# Design review: a nanobody against a bacterial four-helix bundle protein

The starting design is a 118-residue nanobody (VHH) that sits across the helices of a bacterial four-helix bundle protein. Every structure and binding effect described here comes from computation, not experiment.

Target sequence: MKTFRTFRLASKFYKLCRALPLKGTMRDQLLRAASSIALNLAEGRGKSSLKDQRRFFHIALGSLRECQAIFILEELEESPAYKVLDSLGAHLYRLIQNMQ

Starting nanobody: EVQLQASGGGLVQPGGSLRLSCAASGITLSTAIMSWYRQAPGKQREVVATIYPDGTPEYQDSVEGRFTISRDMAKNTVYLQMNSLKPEDTAVYFCNAQRITPYPREYWGQGTQVTVSS

A model of the two together, with the target as the first chain:
């Protein structure tokens, strides 16, 4: 339930990133990092052990931090996509925190 | 400096209602995970309700359907509406904020006592 909710936010974030006015290498890097959040959430959701789930969720967190950095570098913090990224980060952080 | 001031506790009969308030300063509710925790005598502190920056609520199973977490963004205040109170809800209730960016930080308010007894 909570993982599916977080995945839906990651999916929403990815779609918003596709609509951003970015070009070239930075666009490719953002889309790769953004999709990595969703894909690693999905991968971790399918694992039977908490250790494996945590590993994939930590990879997703790393990709989320990469997205945050790209938004700062491109001065996109005022965009609707960044607001969704912030919410996604809160949900992902709590998922990991609850698995300790 | 982040400050969280919880209020609204008291003594109430079973089946009664109370509304807790947590006025926040130094932190904006749209950027924080806000939670209510409670701690009964001799027990570990437990999360009761959470509201995410996007407004998504989340509840402990034992209170779902009876408690409602909400926010007033203009007042920068989080509420816990507690209905159909039971003796087992007796505890000190604490407001908690977690800010994730730029660094994870956690803040606690002082507790407010809720006592449910006949």
């Amino acid at each position: 339930m909570k993982t599916f909710r977080t995945f839906r936010l990651a999916s929403k974030f990815y779609k918003l990133c596709r609509a951003l006015p970015l070009k070239g290498t930075m666009r490719d890097q953002l889309l790769r990092a953004a999709s990595s959040i969703a894909l690693n959430l999905a991968e971790g959701r399918g694992k039977s052990s908490l250790k494996d789930q945590r590993r994939f969720f930590h990879i997703a967190l790393g990709s989320l931090r990469e997205c945050q950095a790209i938004f700062i570098l491109e001065e996109l913090e005022e965009s609707p996509a960044y607001k969704v990224l912030d919410s996604l980060g809160a949900h992902l952080y709590r998922l990991i925190q609850n698995m300790q | 400096e982040v400050q969280l001031q919880a209020s609204g506790g008291g003594l109430v009969q079973p089946g009664g209602s109370l509304r807790l308030s947590c006025a926040a300063s130094g932190i904006t509710l749209s950027t924080a995970i806000m939670s209510w925790y409670r701690q009964a005598p001799g027990k570990q502190r437990e999360v009761v309700a959470t509201i995410y920056p996007d407004g998504t609520p989340e509840y402990q199973d034992s209170v779902e359907g009876r408690f409602t977490i909400s926010r007033d963004m203009a007042k920068n205040t989080v509420y816990l509406q507690m209905n159909s109170l039971k003796p087992e809800d007796t505890a000190v209730y604490f407001c908690n904020a977690q800010r994730i960016t730029p660094y994870p930080r956690e803040y606690w308010g002082q507790g407010t006592q809720v006592t449910v007894s006949s």

Numbering runs sequentially along each chain and follows no antibody scheme. The nanobody's CDR2 loop lays Y52 against target A90, H91 and R94, with P53 on A90 and T56 on R5 and H91. Binder D54 rests on target S87 and hydrogen-bonds to H91, while binder E58 forms salt bridges with K2 and R5.

Target R94 also hydrogen-bonds to binder S35 (CDR1) and T50 (CDR2), and binder I33 (CDR1) lies against both R94 and A90. In CDR3, I100 covers target A90 and Y93, P104 touches Y93, and Q98 hydrogen-bonds to Q97.

Each round makes substitutions in the working design, the best nanobody so far, and is compared with it.

## Round 1

T50V+D54K+P57T+I100Q sharply reduces predicted binding. The variant has no reliable pose, so only the old contacts can suggest why. Valine lacks the hydroxyl that T50 offers target R94, lysine reverses the charge beside target H91, and glutamine puts a polar group where I100 covers A90 and Y93. The starting design stays.

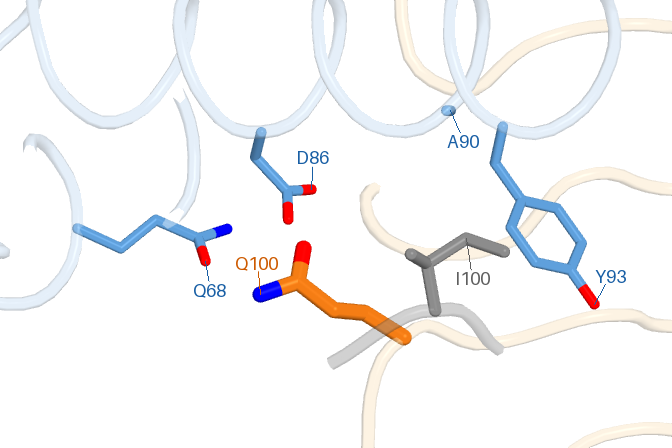
I100Q, overlaid on the earlier pose near target Q68, D86, A90 and Y93, with the old side chain gray, the new one orange and target residues blue. These views use one predicted model apiece and draw its polar contacts as dashes; some don't hold up in repeat predictions, and the text doesn't count them.

## Round 2

S30T+I33Y+Y52M+T56E ranks far lower, with no dependable placement on the target. Binder S30 only grazes target D86, so the other substitutions are likelier causes. Methionine removes the ring lying against target A90, H91 and R94, while tyrosine at 33 may crowd that patch. Glutamate also adds charge where T56 meets R5 and H91.

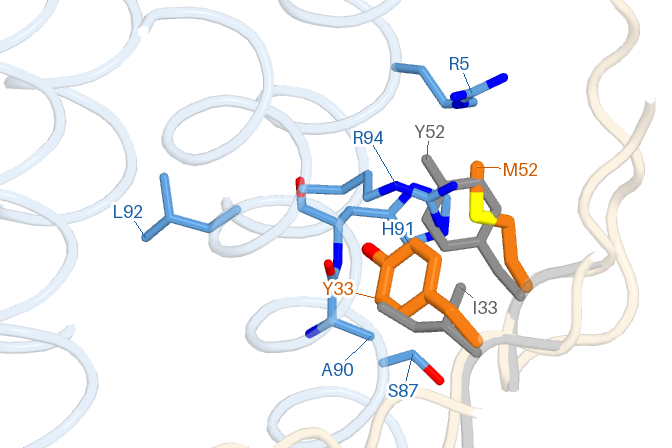
Y52M and I33Y, overlaid on the earlier pose near target A90, H91 and R94.

## Round 3

Q98I+I100V improves predicted binding and becomes the working design. Position 98 gives up its hydrogen bond to target Q97 and now lies against Y93, while the smaller V100 still reaches A90 and Y93. Nonpolar cover for the tyrosine ring may be worth more than the polar contact, though neither substitution is tested alone.

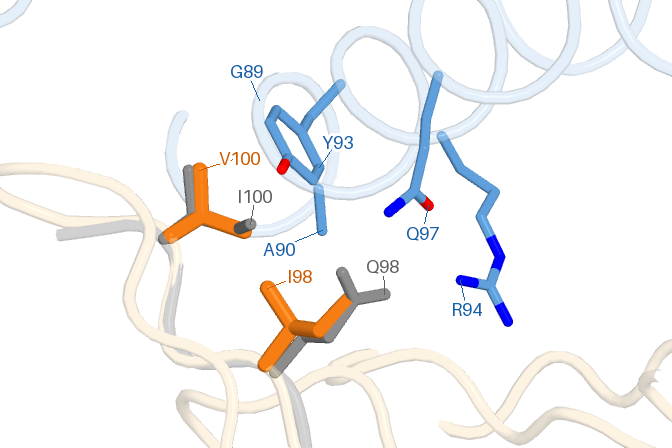
I100V and Q98I beside target A90, Y93 and Q97.

## Round 4

S30N+S35E+P53R is expected to hurt binding badly, and the model cannot place the variant with confidence. Glutamate could in principle pair with target R94, but it may be too long for the space from which S35 makes its hydrogen bond. Arginine likewise puts a long, charged chain where the compact P53 meets target A90.

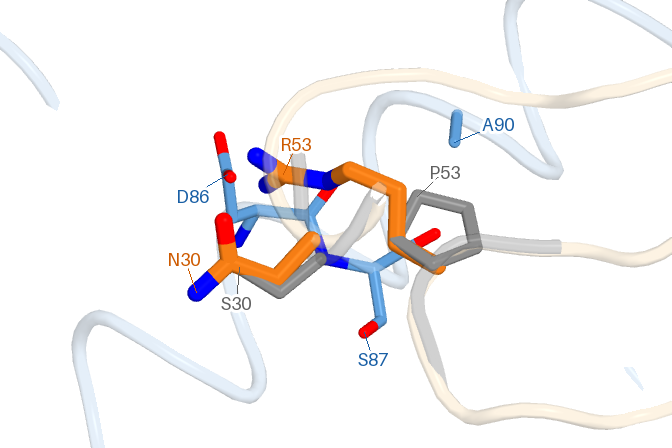
P53R and S30N, overlaid on the earlier pose near target D86, S87 and A90.

## Round 5

With T50Y+D54Q, predicted binding falls steeply and the pose becomes uncertain. Tyrosine keeps a hydroxyl but carries it much farther out than threonine, probably beyond a useful position for target R94. Glutamine lengthens and neutralizes the side chain that engages target S87 and H91.

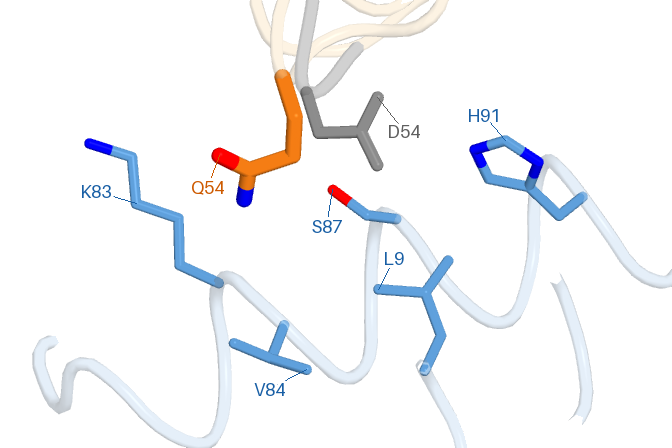
D54Q, overlaid on the earlier pose near target L9, S87 and H91.

## Round 6

T31S+I33L+T50S ranks higher and is carried forward. Binder S50 preserves the hydrogen bond to target R94, and position 33 shifts its packing from A90 to R94. Position 31 still only brushes D86.

Contacts also appear at unchanged positions. Binder P53 now touches target S87, D54 gains a backbone hydrogen bond with S87, and V100 reaches G89. These modest changes of shape may together let the loops settle closer to the helix.

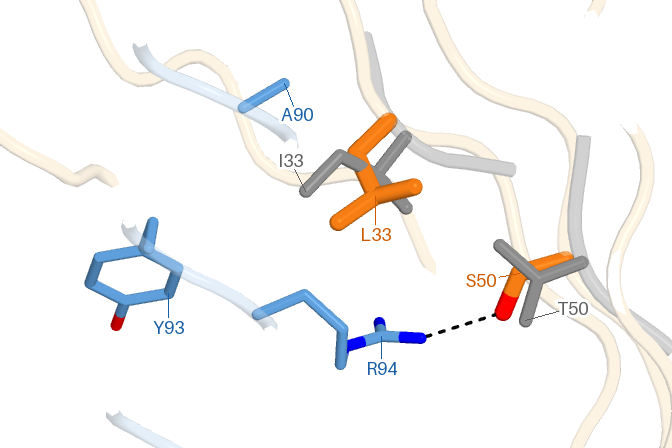
I33L and T50S beside target A90, Y93 and R94.

## Round 7

S31K+L33Q+I98D+P104L is predicted to diminish binding greatly and yields no trustworthy pose. Aspartate places a charge where I98 covers target Y93, and glutamine makes the L33 contact with R94 polar. Losing that nonpolar cover is a plausible cause, although the changes at 31 and at 104, which also touches Y93, may contribute.

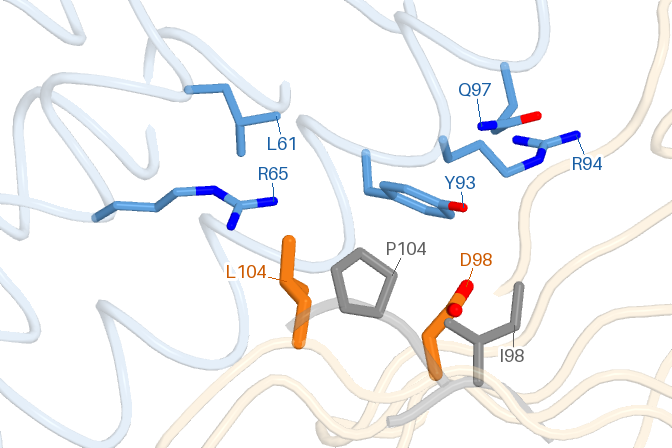
P104L and I98D near target R65, Y93 and Q97.

## Round 8

S35E+Y52I+P102T ranks far below the working design, and its binding mode is unresolved. Glutamate again replaces the small serine that bonds to target R94. Isoleucine is hydrophobic but probably cannot span A90, H91 and R94 as the flat Y52 ring does. Binder P102 has only glancing contact with target R65 and Q68, making it a weaker suspect.

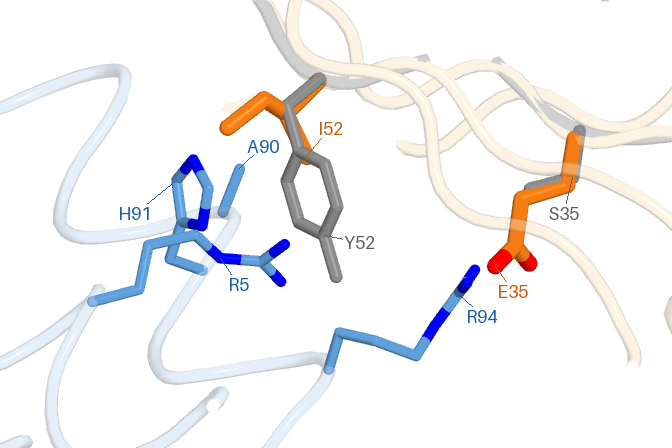
Y52I and S35E, overlaid on the earlier pose near target A90, H91 and R94.

## Round 9

S35G+D54N strongly reduces predicted binding, leaving no credible pose. Neither substitution adds appreciable bulk. Glycine removes the hydroxyl that meets target R94, and asparagine keeps the shape of D54 but loses its charge and changes its hydrogen bonding options toward target H91. The precise polar chemistry appears to matter at one or both sites.

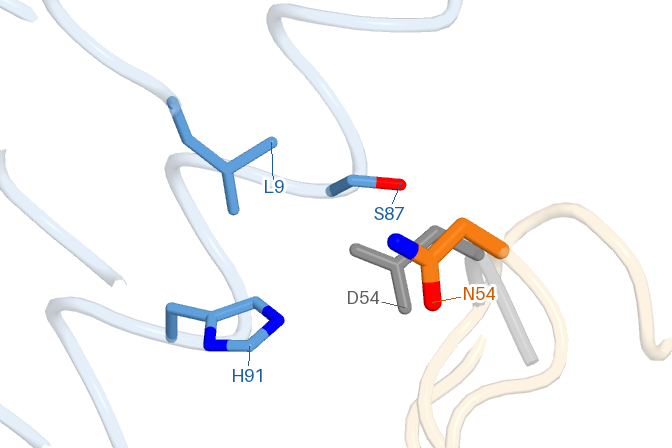
D54N near target L9, S87 and H91.

## Round 10

P53L+V100T is expected to hurt binding severely, and no firm placement emerges. Leucine replaces the rigid proline resting on target S87 and A90, which may alter the CDR2 turn. Threonine matches valine in size but brings a hydroxyl into the largely nonpolar contact with target G89, A90 and Y93.

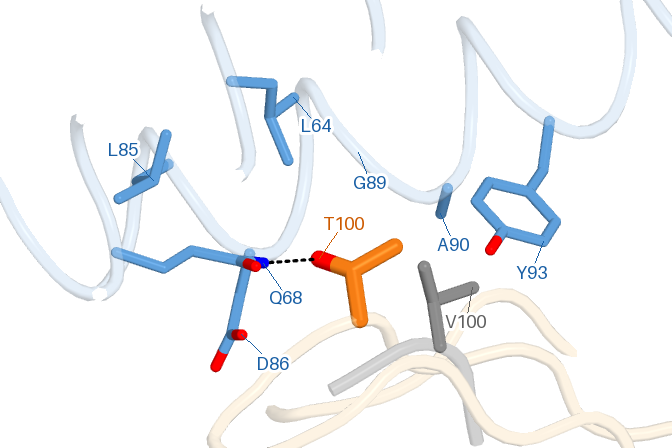
V100T near target Q68, G89, A90 and Y93.

## Round 11

P53Y+D54Y+Y103E ranks much lower, without a convincing pose. Large rings replace the short CDR2 residues that fit against target S87 and A90, and the aspartate that bonds to H91 is gone. Crowding there is a likelier explanation than the change at binder Y103, which merely skims target R65.

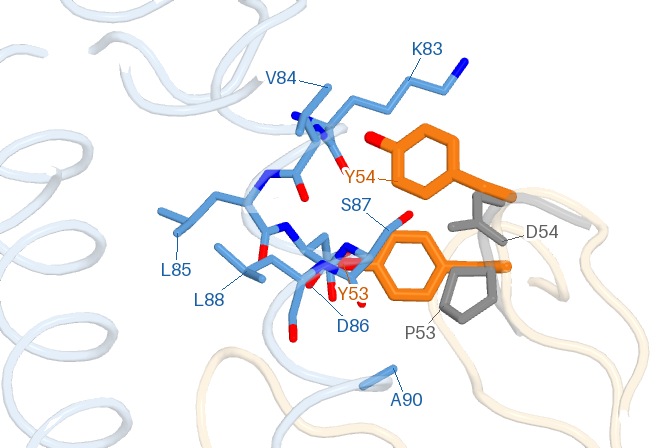
P53Y and D54Y, overlaid on the earlier pose near target D86, S87 and A90.

## Round 12

Predicted binding drops sharply with S35R+E58R, and the variant cannot be positioned reliably. Both substitutions bring positive charge toward basic target residues. One replaces a hydrogen bond partner of R94, and the other replaces the salt bridge partner of K2 and R5, so repulsion is a reasonable inference.

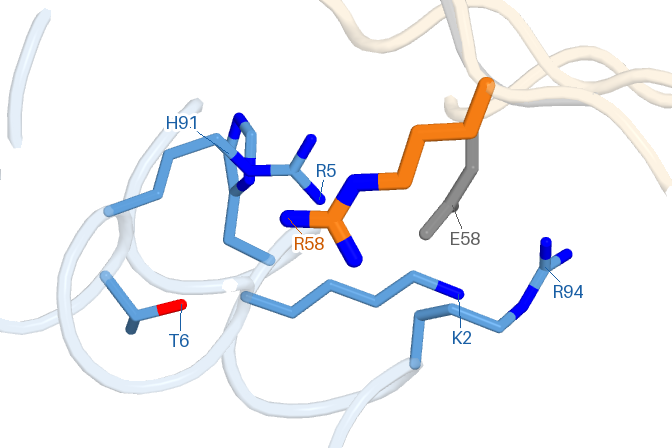
E58R, overlaid on the earlier pose near target K2, R5 and R94.

## Round 13

S50Y+V100L ranks far lower and has no settled pose. Tyrosine at 50 again accompanies a large loss, consistent with limited room beside target R94. Leucine keeps position 100 nonpolar, but it branches differently from valine and isoleucine and may fit less well over target G89, A90 and Y93.

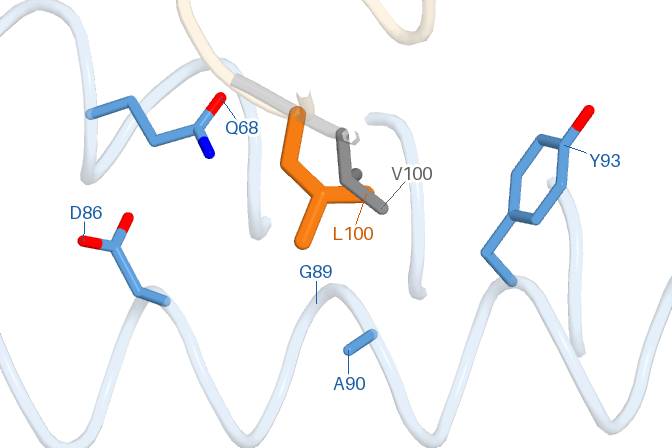
V100L near target G89, A90 and Y93.

## Round 14

E58D+P102A+P104V+R105S is predicted to boost binding and becomes the working design. The shorter D58 retains the salt bridges to target K2 and R5, and V104 takes over the contact with Y93. Position 105 has no lasting target contact before or after.

Binder A102 now makes a backbone hydrogen bond with target R65, and V100 makes one with Q68. In exchange, binder T101 loses its hydrogen bond to Q68, V100 leaves A90, and T56 leaves R5. Removing the prolines may let CDR3 present its backbone more favorably, but no substitution can be credited individually.

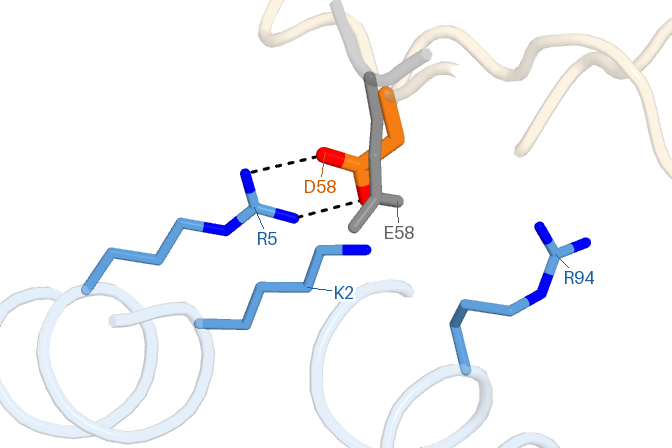
E58D beside target K2, R5 and R94.

## Round 15

L33F+P53A+D54N greatly reduces predicted binding, and the pose is no longer dependable. Phenylalanine adds bulk against target R94, alanine removes the proline ring from S87 and A90, and asparagine again neutralizes the partner of H91. D54N is shared with round 9, which makes it a suspect without isolating its effect.

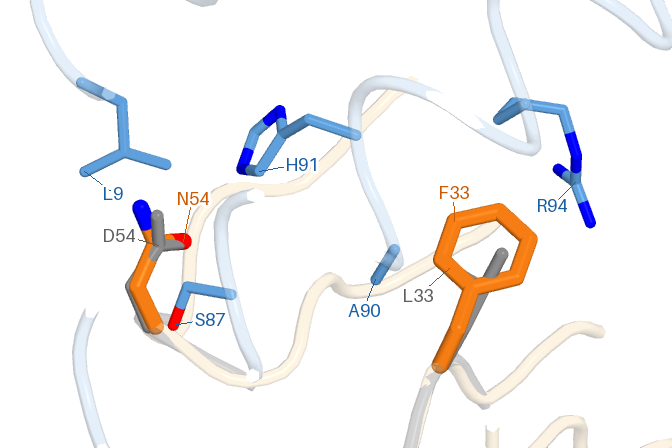
D54N and L33F, overlaid on the earlier pose near target S87, H91 and R94.

## Round 16

Y52P+D54E is expected to diminish binding substantially, with no secure pose. Proline strips away the aromatic contact with target A90, H91 and R94 and may distort the loop next to P53. Glutamate keeps the charge of D54 but may overshoot target H91. The change at 52 could account for the loss by itself.

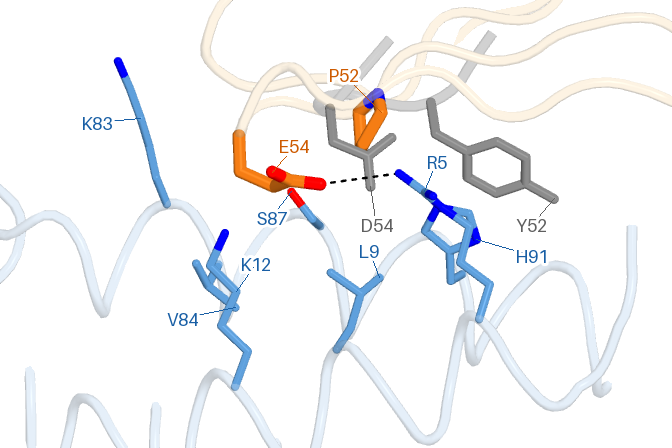
D54E and Y52P near target R5, S87 and H91.

## Round 17

L33M+S50T+Y52F+I98Y ranks far lower. The variant still has a modelled pose, and the substituted positions keep their partners: F52 lies on target A90, H91 and R94, T50 bonds to R94, and Y98 touches Y93. Binder M33 even extends from R94 to A90 and Y93.

The losses come elsewhere in CDR3, where A102 no longer bonds to target R65 and V104 leaves Y93. Added bulk around Y93 may displace the loop, though the contacts do not fully explain so large a drop.

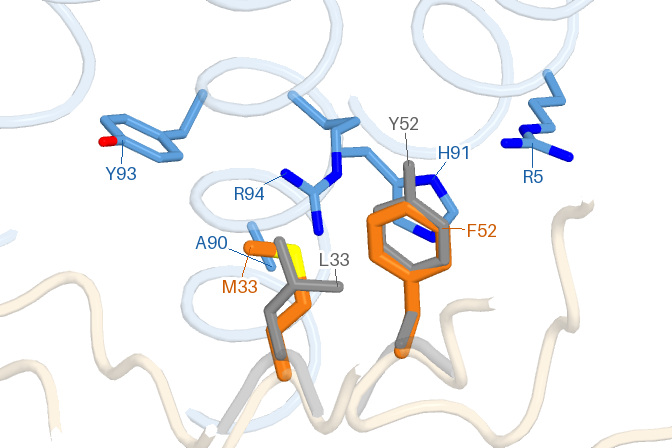
Y52F and L33M beside target A90, H91, Y93 and R94.

## Round 18

S50T+T101S+Y103E leaves predicted binding essentially unchanged, so the working design stays. Binder T50 keeps the hydrogen bond to target R94, and L33 adds contact with A90. S101 bonds to target R65 through the backbone, as T101 does, which may explain why its side chain can change. E103 only grazes R65 and forms no salt bridge despite its charge.

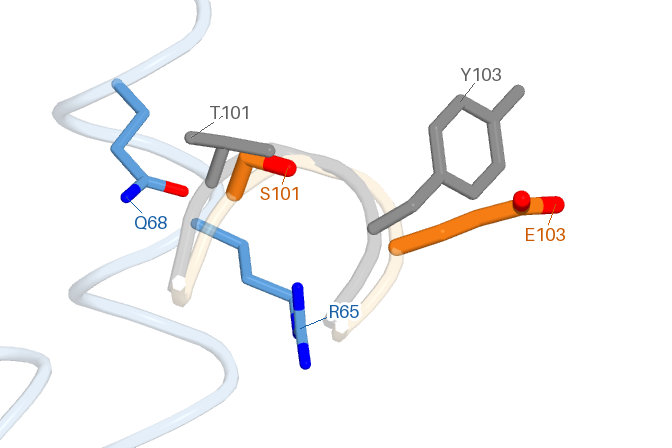
T101S and Y103E beside target R65 and Q68.

## The final design

The best design is the one from round 14, which ranks far higher than the start and has a confidently predicted interface. It carries T31S+I33L+T50S+E58D+Q98I+I100V+P102A+P104V+R105S.

Final nanobody: EVQLQASGGGLVQPGGSLRLSCAASGITLSSALMSWYRQAPGKQREVVASIYPDGTPDYQDSVEGRFTISRDMAKNTVYLQMNSLKPEDTAVYFCNAIRVTAYVSEYWGQGTQVTVSS

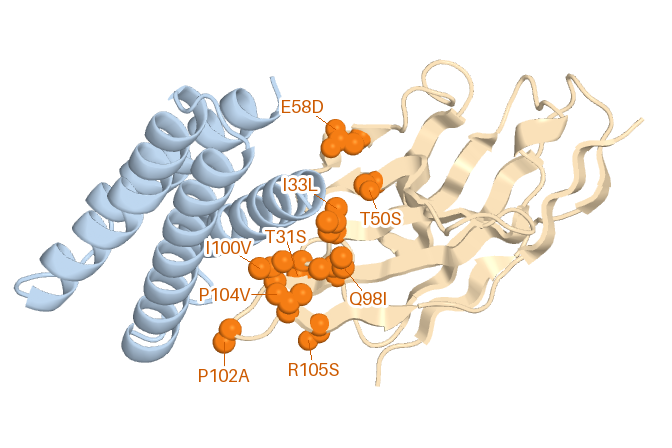
The whole final complex, with the target pale blue, the binder pale orange and side chains that differ from the start as orange spheres.

## What this target wants from a binder

Because substitutions always come in groups, these preferences are inferred from recurring patterns. Around target R94, the predictions favor small hydroxyl side chains, with serine at binder 35 and serine or threonine at 50, alongside an aliphatic residue such as leucine at 33.

They also favor keeping binder Y52, P53 and D54, which supply a ring, a compact turn and a short acid against target S87, A90, H91 and R94. Every variant that alters one of them ranks far lower. Binder 58 is best left acidic, as aspartate or glutamate, to meet target K2 and R5.

Target Y93 is best covered by compact, branched nonpolar side chains, here binder I98, V100 and V104. The neighboring CDR3 backbone at 100 to 102 bonds to target Q68 and R65, and the side chains at 101 to 103 appear more forgiving.

The predictions argue against large rings at binder 33, 50, 53, 54 or 98, polar replacements at 33 or 100, charge at 35 or 98, and a basic residue facing target K2 and R5.